# Shaping a nanobody against an AraC/XylS-type helix-turn-helix domain

The surface this nanobody covers is made of helices and their adjoining loops. It belongs to an AraC/XylS-type helix-turn-helix protein from Pseudonocardiaceae, and the sequence shown may be just one domain of that protein. All structures and binding effects described here are computed, not measured.

Target sequence: MAVDLIEAGPERPHTAGSLAAAAGVGTRALQGGFRRQLGMTPTEYLRDARLRRVREELLALDPQVGAVARVARRWGFRHLGRFSGWYRDRFGESPAQTLRR

Starting nanobody: QVQLQESGGGLVQPGGSLRLSCAASGSTSSIVAYGWYRQAPGKQREQVATITSGGAIGYADSVKGRFTISRDNAKNTVYLQMNSLKPEDTAVYYCNAFTVRGGVFISLSWGQGTQVTVSS

The predicted pose of the binder on its target:
Amino acid sequence: MAVDLIEAGPERPHTAGSLAAAAGVGTRALQGGFRRQLGMTPTEYLRDARLRRVREELLALDPQVGAVARVARRWGFRHLGRFSGWYRDRFGESPAQTLRR
Amino acid sequence: QVQLQESGGGLVQPGGSLRLSCAASGSTSSIVAYGWYRQAPGKQREQVATITSGGAIGYADSVKGRFTISRDNAKNTVYLQMNSLKPEDTAVYYCNAFTVRGGVFISLSWGQGTQVTVSS
């Protein structure tokens, strides 16, 4: 199941193709099911799962220099600018603001 | 078995607000996601908002920025806050709980629906 695989290890290098193969369906069927039932793509779901894990870790962490970048990379984000934008859109604050809480 | 009970529908003026609730009971541990769907007369049922057990949220484009889905895990209840309502939001709103099996979404239960009517 693609949702279960994502939630078990969102940091893993999932693609629409690998998730479809593990679920035993074609890529088009996987994407259609996600869109129709969840209103999002598998890639959007994966990104959200990664963002949620980053936030969980930042809330538990003592503030340190470079912590945001390190945690984001741990959960599979490669481009910090895009990550920060997605994070703010999802949670209403920057990753640095979450860390300082 | 999962039972779903919707409430909160009604008649409201354009620009007004309503909050829908969907209380789940029974074997709720297998639920992967909840969703709100709507069906207007003569139209197919469409996805409105979904929330997964992990907290991922999806909205239909037509409701983004106006509707907010949320979940209270302690009460096994999902909510749909509907703001800035328009006449085209008039429909029967259904709650659905579903799981994923073999890469396919499977509905575990639907509520009976609650009518939302937006008119002056």

Residues are numbered sequentially along each chain, not by an antibody convention. Every mutation is in the binder, and each candidate is built on and compared with the working design, the best so far.

## 1. Gly58→His and Ile106→Val

Gly58 lies in CDR2 and Ile106 in CDR3. The starting nanobody has no reliable pose, so neither has assignable contacts. Modelled with the target, this variant is seemingly a stronger binder, and it becomes the working design.

His58 rests against the target's Leu38 and Gly39, while Val106 makes no consistent contact. The imidazole ring plausibly supplies packing surface that glycine lacks, but the two mutations' contributions cannot be separated.

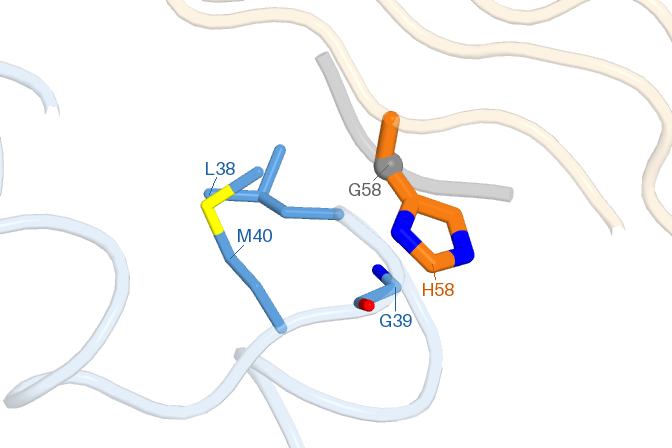
Gly58→His beside target Leu38, Gly39 and Met40, with the old side chain gray, the new one orange and target residues blue. Throughout, dashed lines are the polar contacts of just the one model drawn; the description keeps to bonds found in a majority of the models.

## 2. Val104→Leu

Val104, in CDR3, only grazes the target's Val25. Compared with the working design, leucine produces tighter predicted binding and is kept.

Leu104 packs against both Val25 and Ala29 of the target. Its extra carbon probably lets it reach a small hydrophobic patch that valine falls short of.

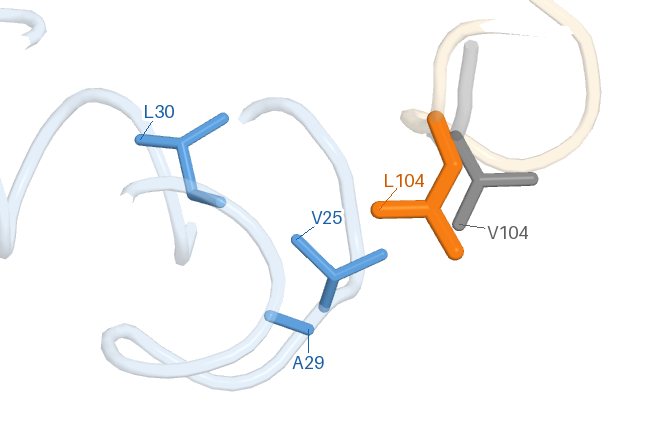
Val104→Leu beside target Val25, Ala29 and Leu30.

## 3. Phe98→Leu

Phe98, in CDR3, lies against the target's Gln37. With leucine here, the binder is predicted to bind much worse, and the mutation is dropped.

The candidate has no dependable pose, so the contacts cannot show why. Evidently a hydrophobic side chain is not enough in itself.

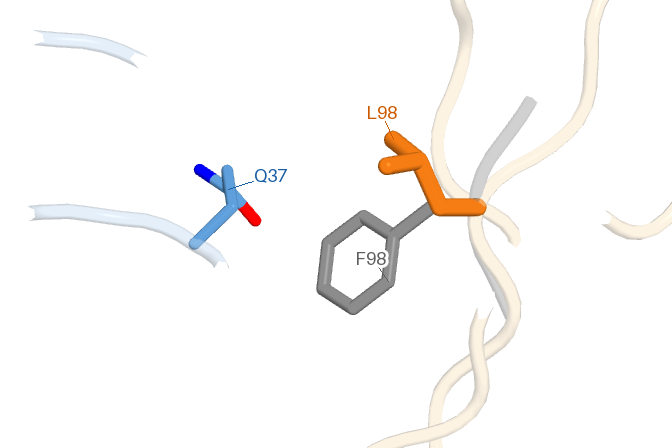
Phe98→Leu, laid onto the earlier pose, beside target Gln37.

## 4. Thr52→Ser and Phe98→Leu

Thr52, in CDR2, packs against the target's Leu38 and Tyr45 and hydrogen-bonds to the tyrosine, while Phe98 meets Gln37. With both mutations, the modelled complex seems far more loosely bound, and neither is kept.

No convincing pose emerges. Serine retains threonine's hydroxyl but lacks its methyl group, which could cost packing. However, Leu98 alone already unsettles the pose, so serine's own effect is unknown.

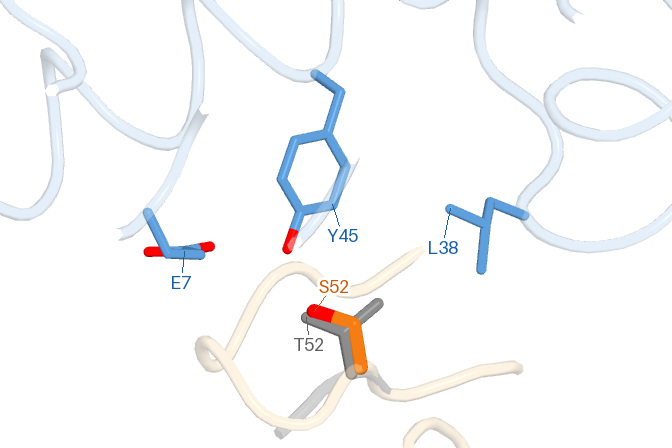
Thr52→Ser, laid onto the earlier pose, beside target Glu7, Leu38 and Tyr45.

## 5. Gly54→Lys and Phe98→Leu

Gly54, in CDR2, hydrogen-bonds through its backbone to the target's Arg52, and Phe98 still contacts Gln37. Predicted target engagement is sharply reduced, so the working design stands.

The pose is again uncertain. With Leu98 present, this candidate says little about lysine.

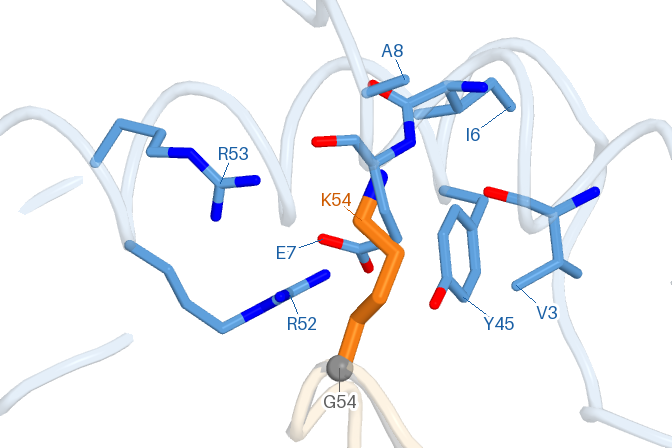
Gly54→Lys, laid onto the earlier pose, among target residues including Glu7, Tyr45 and Arg52.

## 6. Phe98→Ile

Here isoleucine replaces the aromatic ring that lies against the target's Gln37. The modelled variant appears to be a stronger binder and becomes the working design.

Ile98 keeps the Gln37 contact, although the binder's His58 no longer packs against target Leu38. The contacts do not explain the gain. Since its isomer leucine fares so differently, shape probably matters: isoleucine branches at the β-carbon, which may steady the base of CDR3.

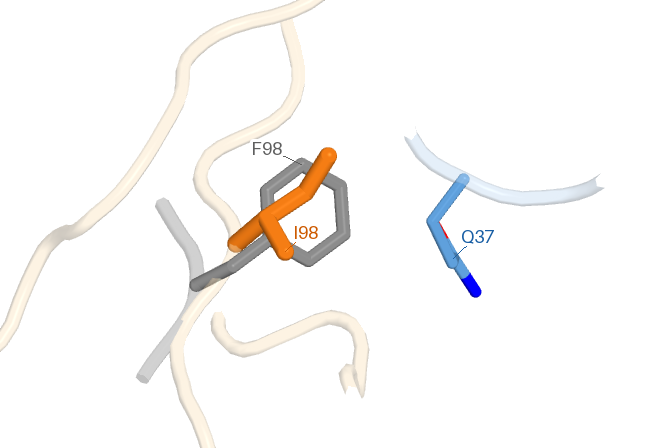
Phe98→Ile beside target Gln37.

## 7. Gly54→Lys

Lysine now replaces Gly54, the backbone partner of target Arg52, with no accompanying mutation. This produces much looser predicted binding and is discarded.

The model cannot place the binder with confidence. A long side chain may crowd this close approach or distort the glycine-rich turn, and its positive charge may add repulsion from the arginine.

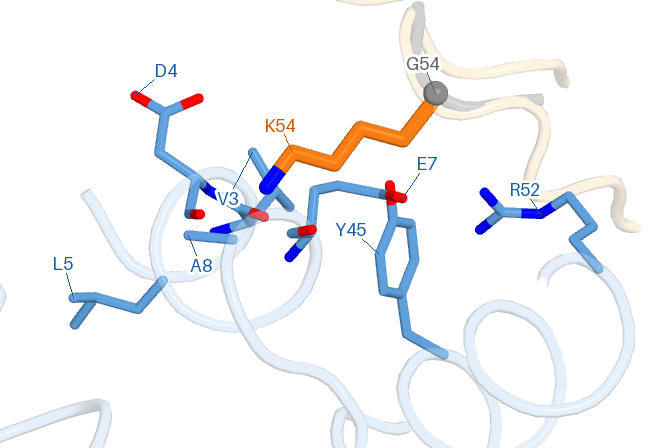
Gly54→Lys, laid onto the earlier pose, among target residues including Asp4, Glu7, Tyr45 and Arg52.

## 8. Gly54→Glu

Glutamate puts a negative charge on the same glycine position next to target Arg52. If this mutation is made, the binder is expected to bind far worse, so glycine stays.

A salt bridge might seem possible, yet no reliable pose forms. With both charges disfavored, limited room or backbone geometry is a likelier cause than electrostatics.

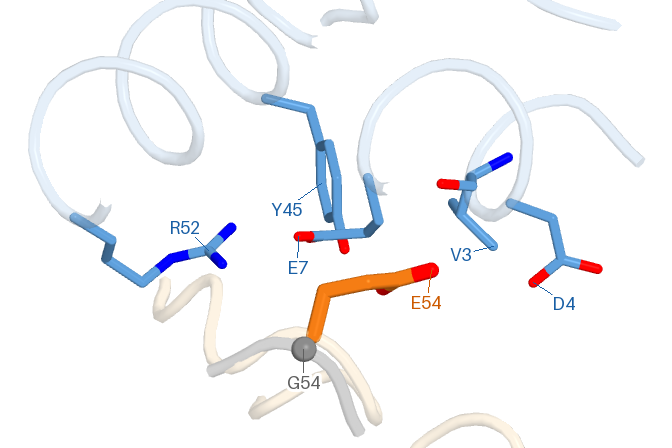
Gly54→Glu, laid onto the earlier pose, beside target Val3, Asp4, Glu7, Tyr45 and Arg52.

## 9. Gly103→Ser

Gly103, in CDR3, brushes the target's Met1, Ala23, Val25 and Leu30. With serine, the computed complex seems much more loosely bound, and the mutation is set aside.

Ser103 packs against target Ala23 and hydrogen-bonds to its backbone. Meanwhile, the binder's framework residue Gln47 loses its hydrogen bonds to the backbone of target Arg36 and Gln37. The local gain may shift the binder enough to sacrifice a more valuable anchor.

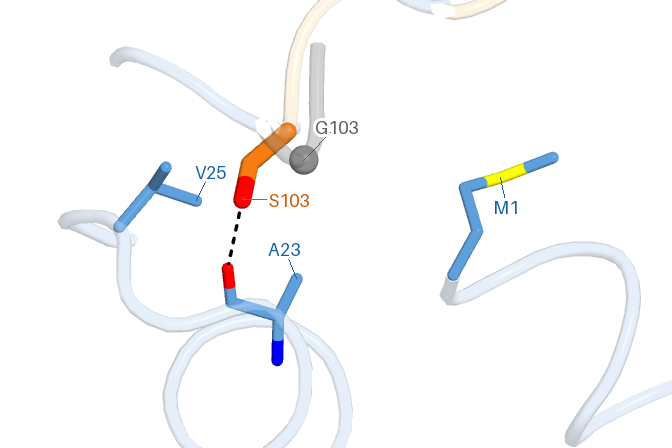
Gly103→Ser beside target Met1, Ala23 and Val25.

## 10. Ala56→Gln

Ala56, in CDR2, nestles against the target's Met40 and Tyr45. Glutamine greatly reduces predicted engagement and is not retained.

The pose becomes unreliable. A methyl group suits these largely nonpolar neighbors, whereas the longer, polar glutamine probably needs more room than they leave.

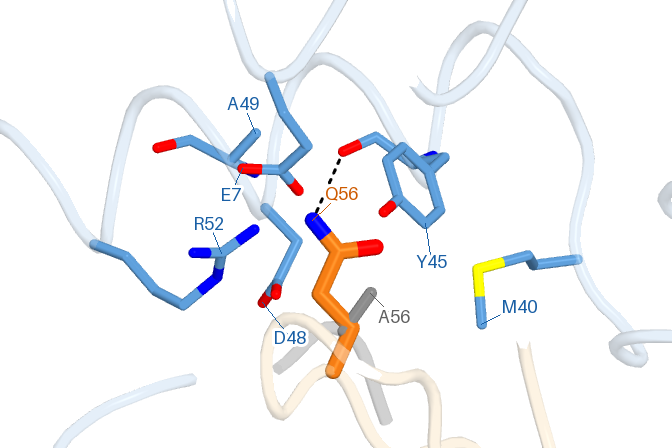
Ala56→Gln among target residues including Met40, Tyr45, Asp48 and Arg52.

## 11. Gly55→Arg and Asn96→Ala

Gly55, in CDR2, makes a backbone hydrogen bond to the target's Arg90, and Asn96, in CDR3, lightly touches Gln37. In the model, this variant is seemingly a far weaker binder, and both mutations are dropped.

No trustworthy pose remains. Placing a bulky cation near target Arg90 is a plausible cause, but the loss of Asn96 could also contribute.

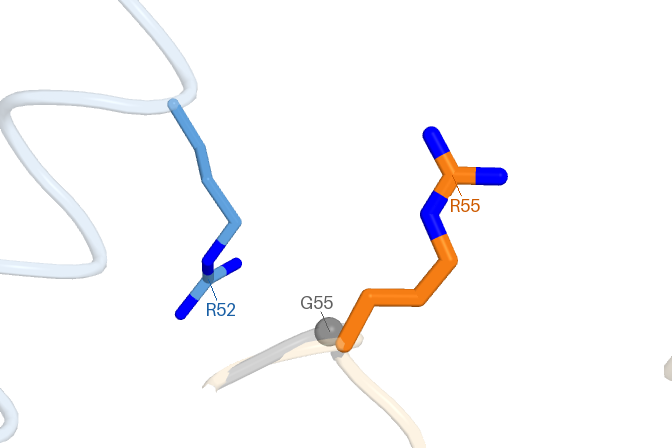
Gly55→Arg, laid onto the earlier pose, beside target Arg52.

## 12. Phe105→Leu and Ser107→Pro

Both positions are in CDR3. Phe105 packs against the target's Val3, Gly33, Phe34, Gln37 and Leu38, while Ser107 only skims Gln37. Together the mutations produce tighter predicted binding, and both enter the working design.

Leu105 gives up Val3 but keeps the other contacts, and Pro107 now packs against Gln37. The binder's Ala56 loses its contact with target Met40. Leucine may fit the helix face more neatly and proline may stiffen the loop, though neither can be credited individually.

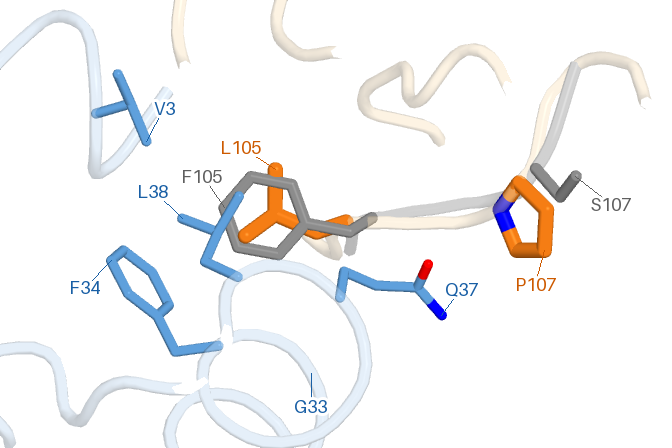
Phe105→Leu and Ser107→Pro beside target Val3, Gly33, Phe34, Gln37 and Leu38.

## 13. Thr52→Tyr and Gly55→Val

Thr52 contacts the target's Leu38 and Tyr45, hydrogen-bonding to the latter, and the Gly55 backbone binds Arg90. With these mutations, the binder is predicted to bind much worse, so neither is kept.

The model finds no settled pose. Both add bulk where CDR2 lies close to the target, and valine also restricts the backbone, so either could be responsible.

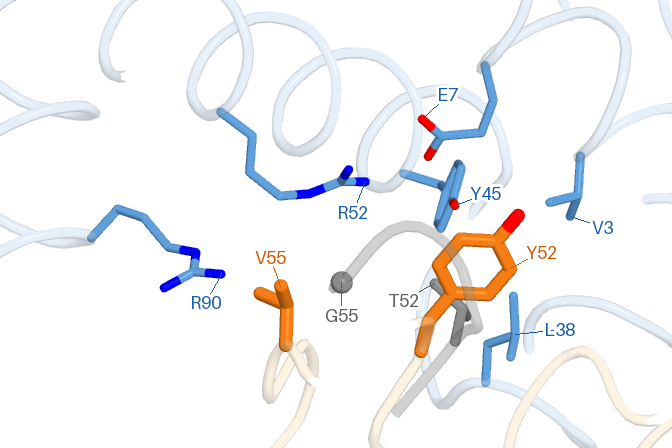
Thr52→Tyr and Gly55→Val among target residues including Leu38, Tyr45, Arg52 and Arg90.

## 14. Ile98→Phe and Gly102→Asn

In CDR3, Ile98 packs against the target's Gln37, and Gly102 makes glancing contact with Ala23 and Val25. The modelled complex of this candidate seems far more loosely bound, and the working design is unchanged.

Its pose is unreliable, leaving no contacts to show whether the restored ring, the lost glycine or both are at fault.

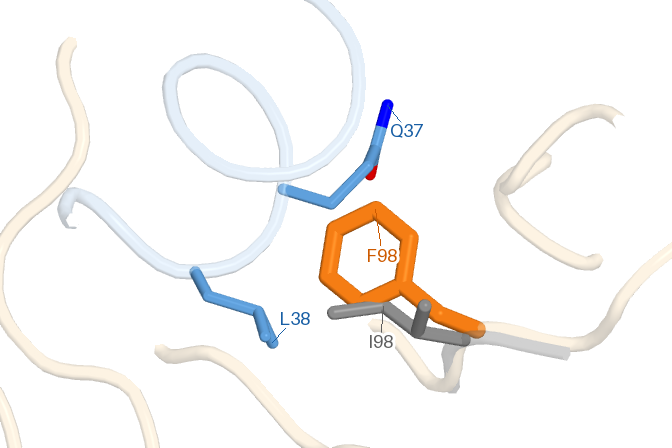
Ile98→Phe, laid onto the earlier pose, beside target Gln37 and Leu38.

## 15. Gly54→Phe

Phenylalanine puts an uncharged ring at the position whose backbone binds target Arg52. Predicted engagement falls steeply, and glycine is retained.

The binder adopts a different pose, with Phe54 against the target's Met40, Glu44, Arg47 and Asp48. These new contacts probably reflect displacement, as the ring may not fit the original arrangement.

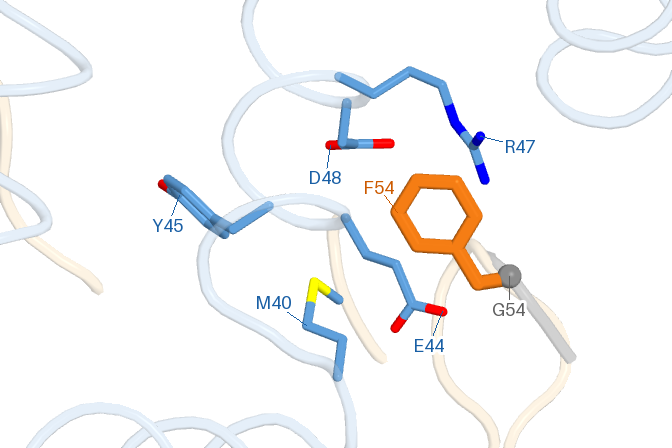
Gly54→Phe, with the old binder laid onto the new pose, beside target Met40, Glu44, Tyr45, Arg47 and Asp48.

## 16. Ala56→Phe

In the working design, Ala56 rests against the target's Tyr45. The phenylalanine variant is modelled as a much weaker binder and is discarded.

Phe56 reaches target Leu38, Met40, Tyr45 and Asp48, and the binder's His58 gains contact with Met40. However, binder Gln47 and Thr50 lose their hydrogen bonds to the backbone of target Arg36 and Leu38, respectively, and Pro107 leaves Gln37. The ring seems to wedge the interface apart. As with glutamine, size is the likely problem.

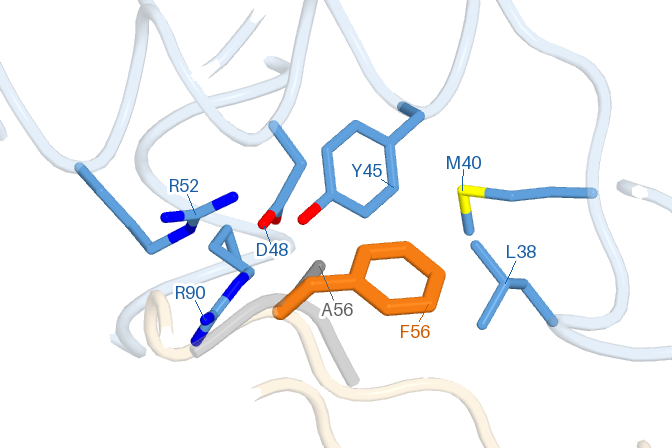
Ala56→Phe among target residues including Leu38, Met40, Tyr45 and Asp48.

## 17. Ile98→Phe

This candidate reverts only Ile98, which packs against target Gln37. The reversion produces far looser predicted binding, so isoleucine stays.

No dependable pose survives, so this mutation alone could account for the result of candidate 14. Phe98 did support a pose before Leu105 and Pro107 arrived, suggesting that its fit depends on the rest of CDR3.

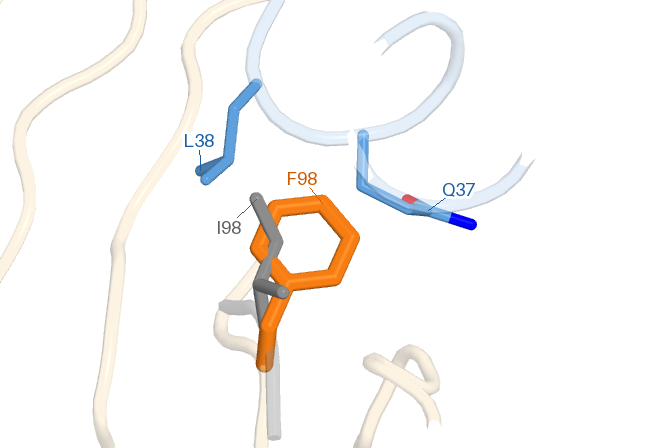
Ile98→Phe beside target Gln37 and Leu38.

## 18. Gly54→Ser

Serine adds a small polar side chain to the backbone partner of target Arg52. With it, the binder is expected to bind worse, and the mutation is not kept.

Ser54 preserves the Arg52 hydrogen bond and packs against target Glu7, but binder Gln47 loses its bond to the backbone of target Gln37. The penalty is milder than with lysine, glutamate or phenylalanine, consistent with a position that has little room for any side chain.

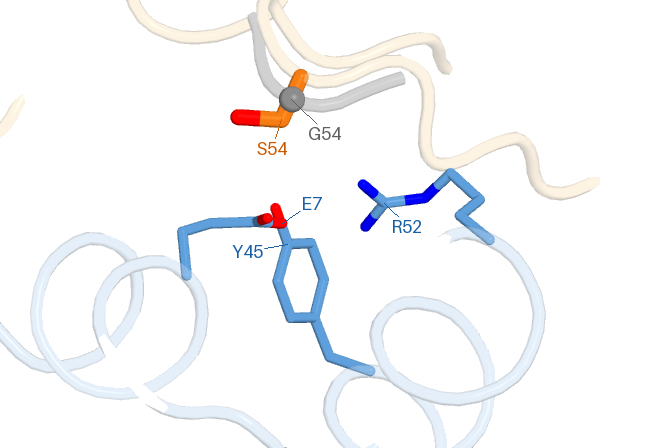
Gly54→Ser beside target Glu7, Tyr45 and Arg52.

## The final design

Candidate 12 is the best overall, carrying Gly58→His, Phe98→Ile, Val104→Leu, Phe105→Leu, Ile106→Val and Ser107→Pro. It has a confidently modelled interface and is predicted to bind far better than the starting nanobody.

Final nanobody: QVQLQESGGGLVQPGGSLRLSCAASGSTSSIVAYGWYRQAPGKQREQVATITSGGAIHYADSVKGRFTISRDNAKNTVYLQMNSLKPEDTAVYYCNAITVRGGLLVPLSWGQGTQVTVSS

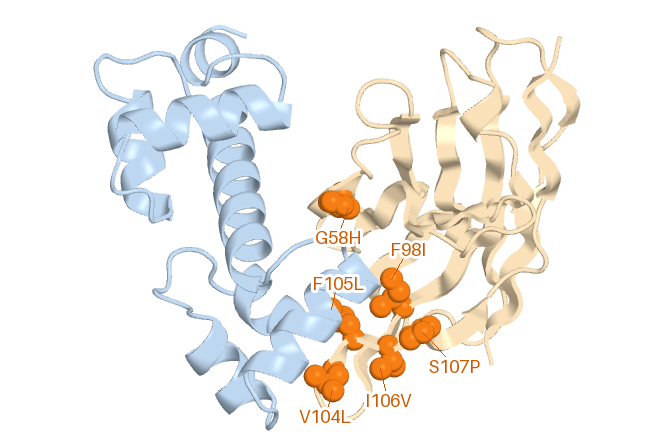
The final complex, with the target pale blue, the binder pale orange and side chains that differ from the start as orange spheres.

## What this target wants from a binder

The predictions favor hydrogen bonds to the target's backbone from Arg36 to Gly39. The binder's Gln47 binds Arg36 and Gln37, Thr50 binds Leu38, and His58 binds and packs against Gly39. Keeping these polar anchors appears more valuable than adding contacts elsewhere.

In CDR2, the predictions favor small residues. Thr52 offers packing against target Leu38 and Tyr45, plus a hydrogen bond to the tyrosine. Gly54 and Gly55 present their backbones to target Arg52 and Arg90, and Ala56 fits against Tyr45. The evidence is clearest at 54 and 56, since 52 and 55 change only in paired mutations.

In CDR3, they favor aliphatic side chains of the appropriate shape: Leu104 on target Val25 and Ala29, Leu105 on Gly33, Phe34, Gln37 and Leu38, and Ile98 and Pro107 on Gln37.

The predictions argue against any of the tested side chains at binder position 54, bulk at 56, leucine or phenylalanine in place of Ile98, and serine in place of Gly103.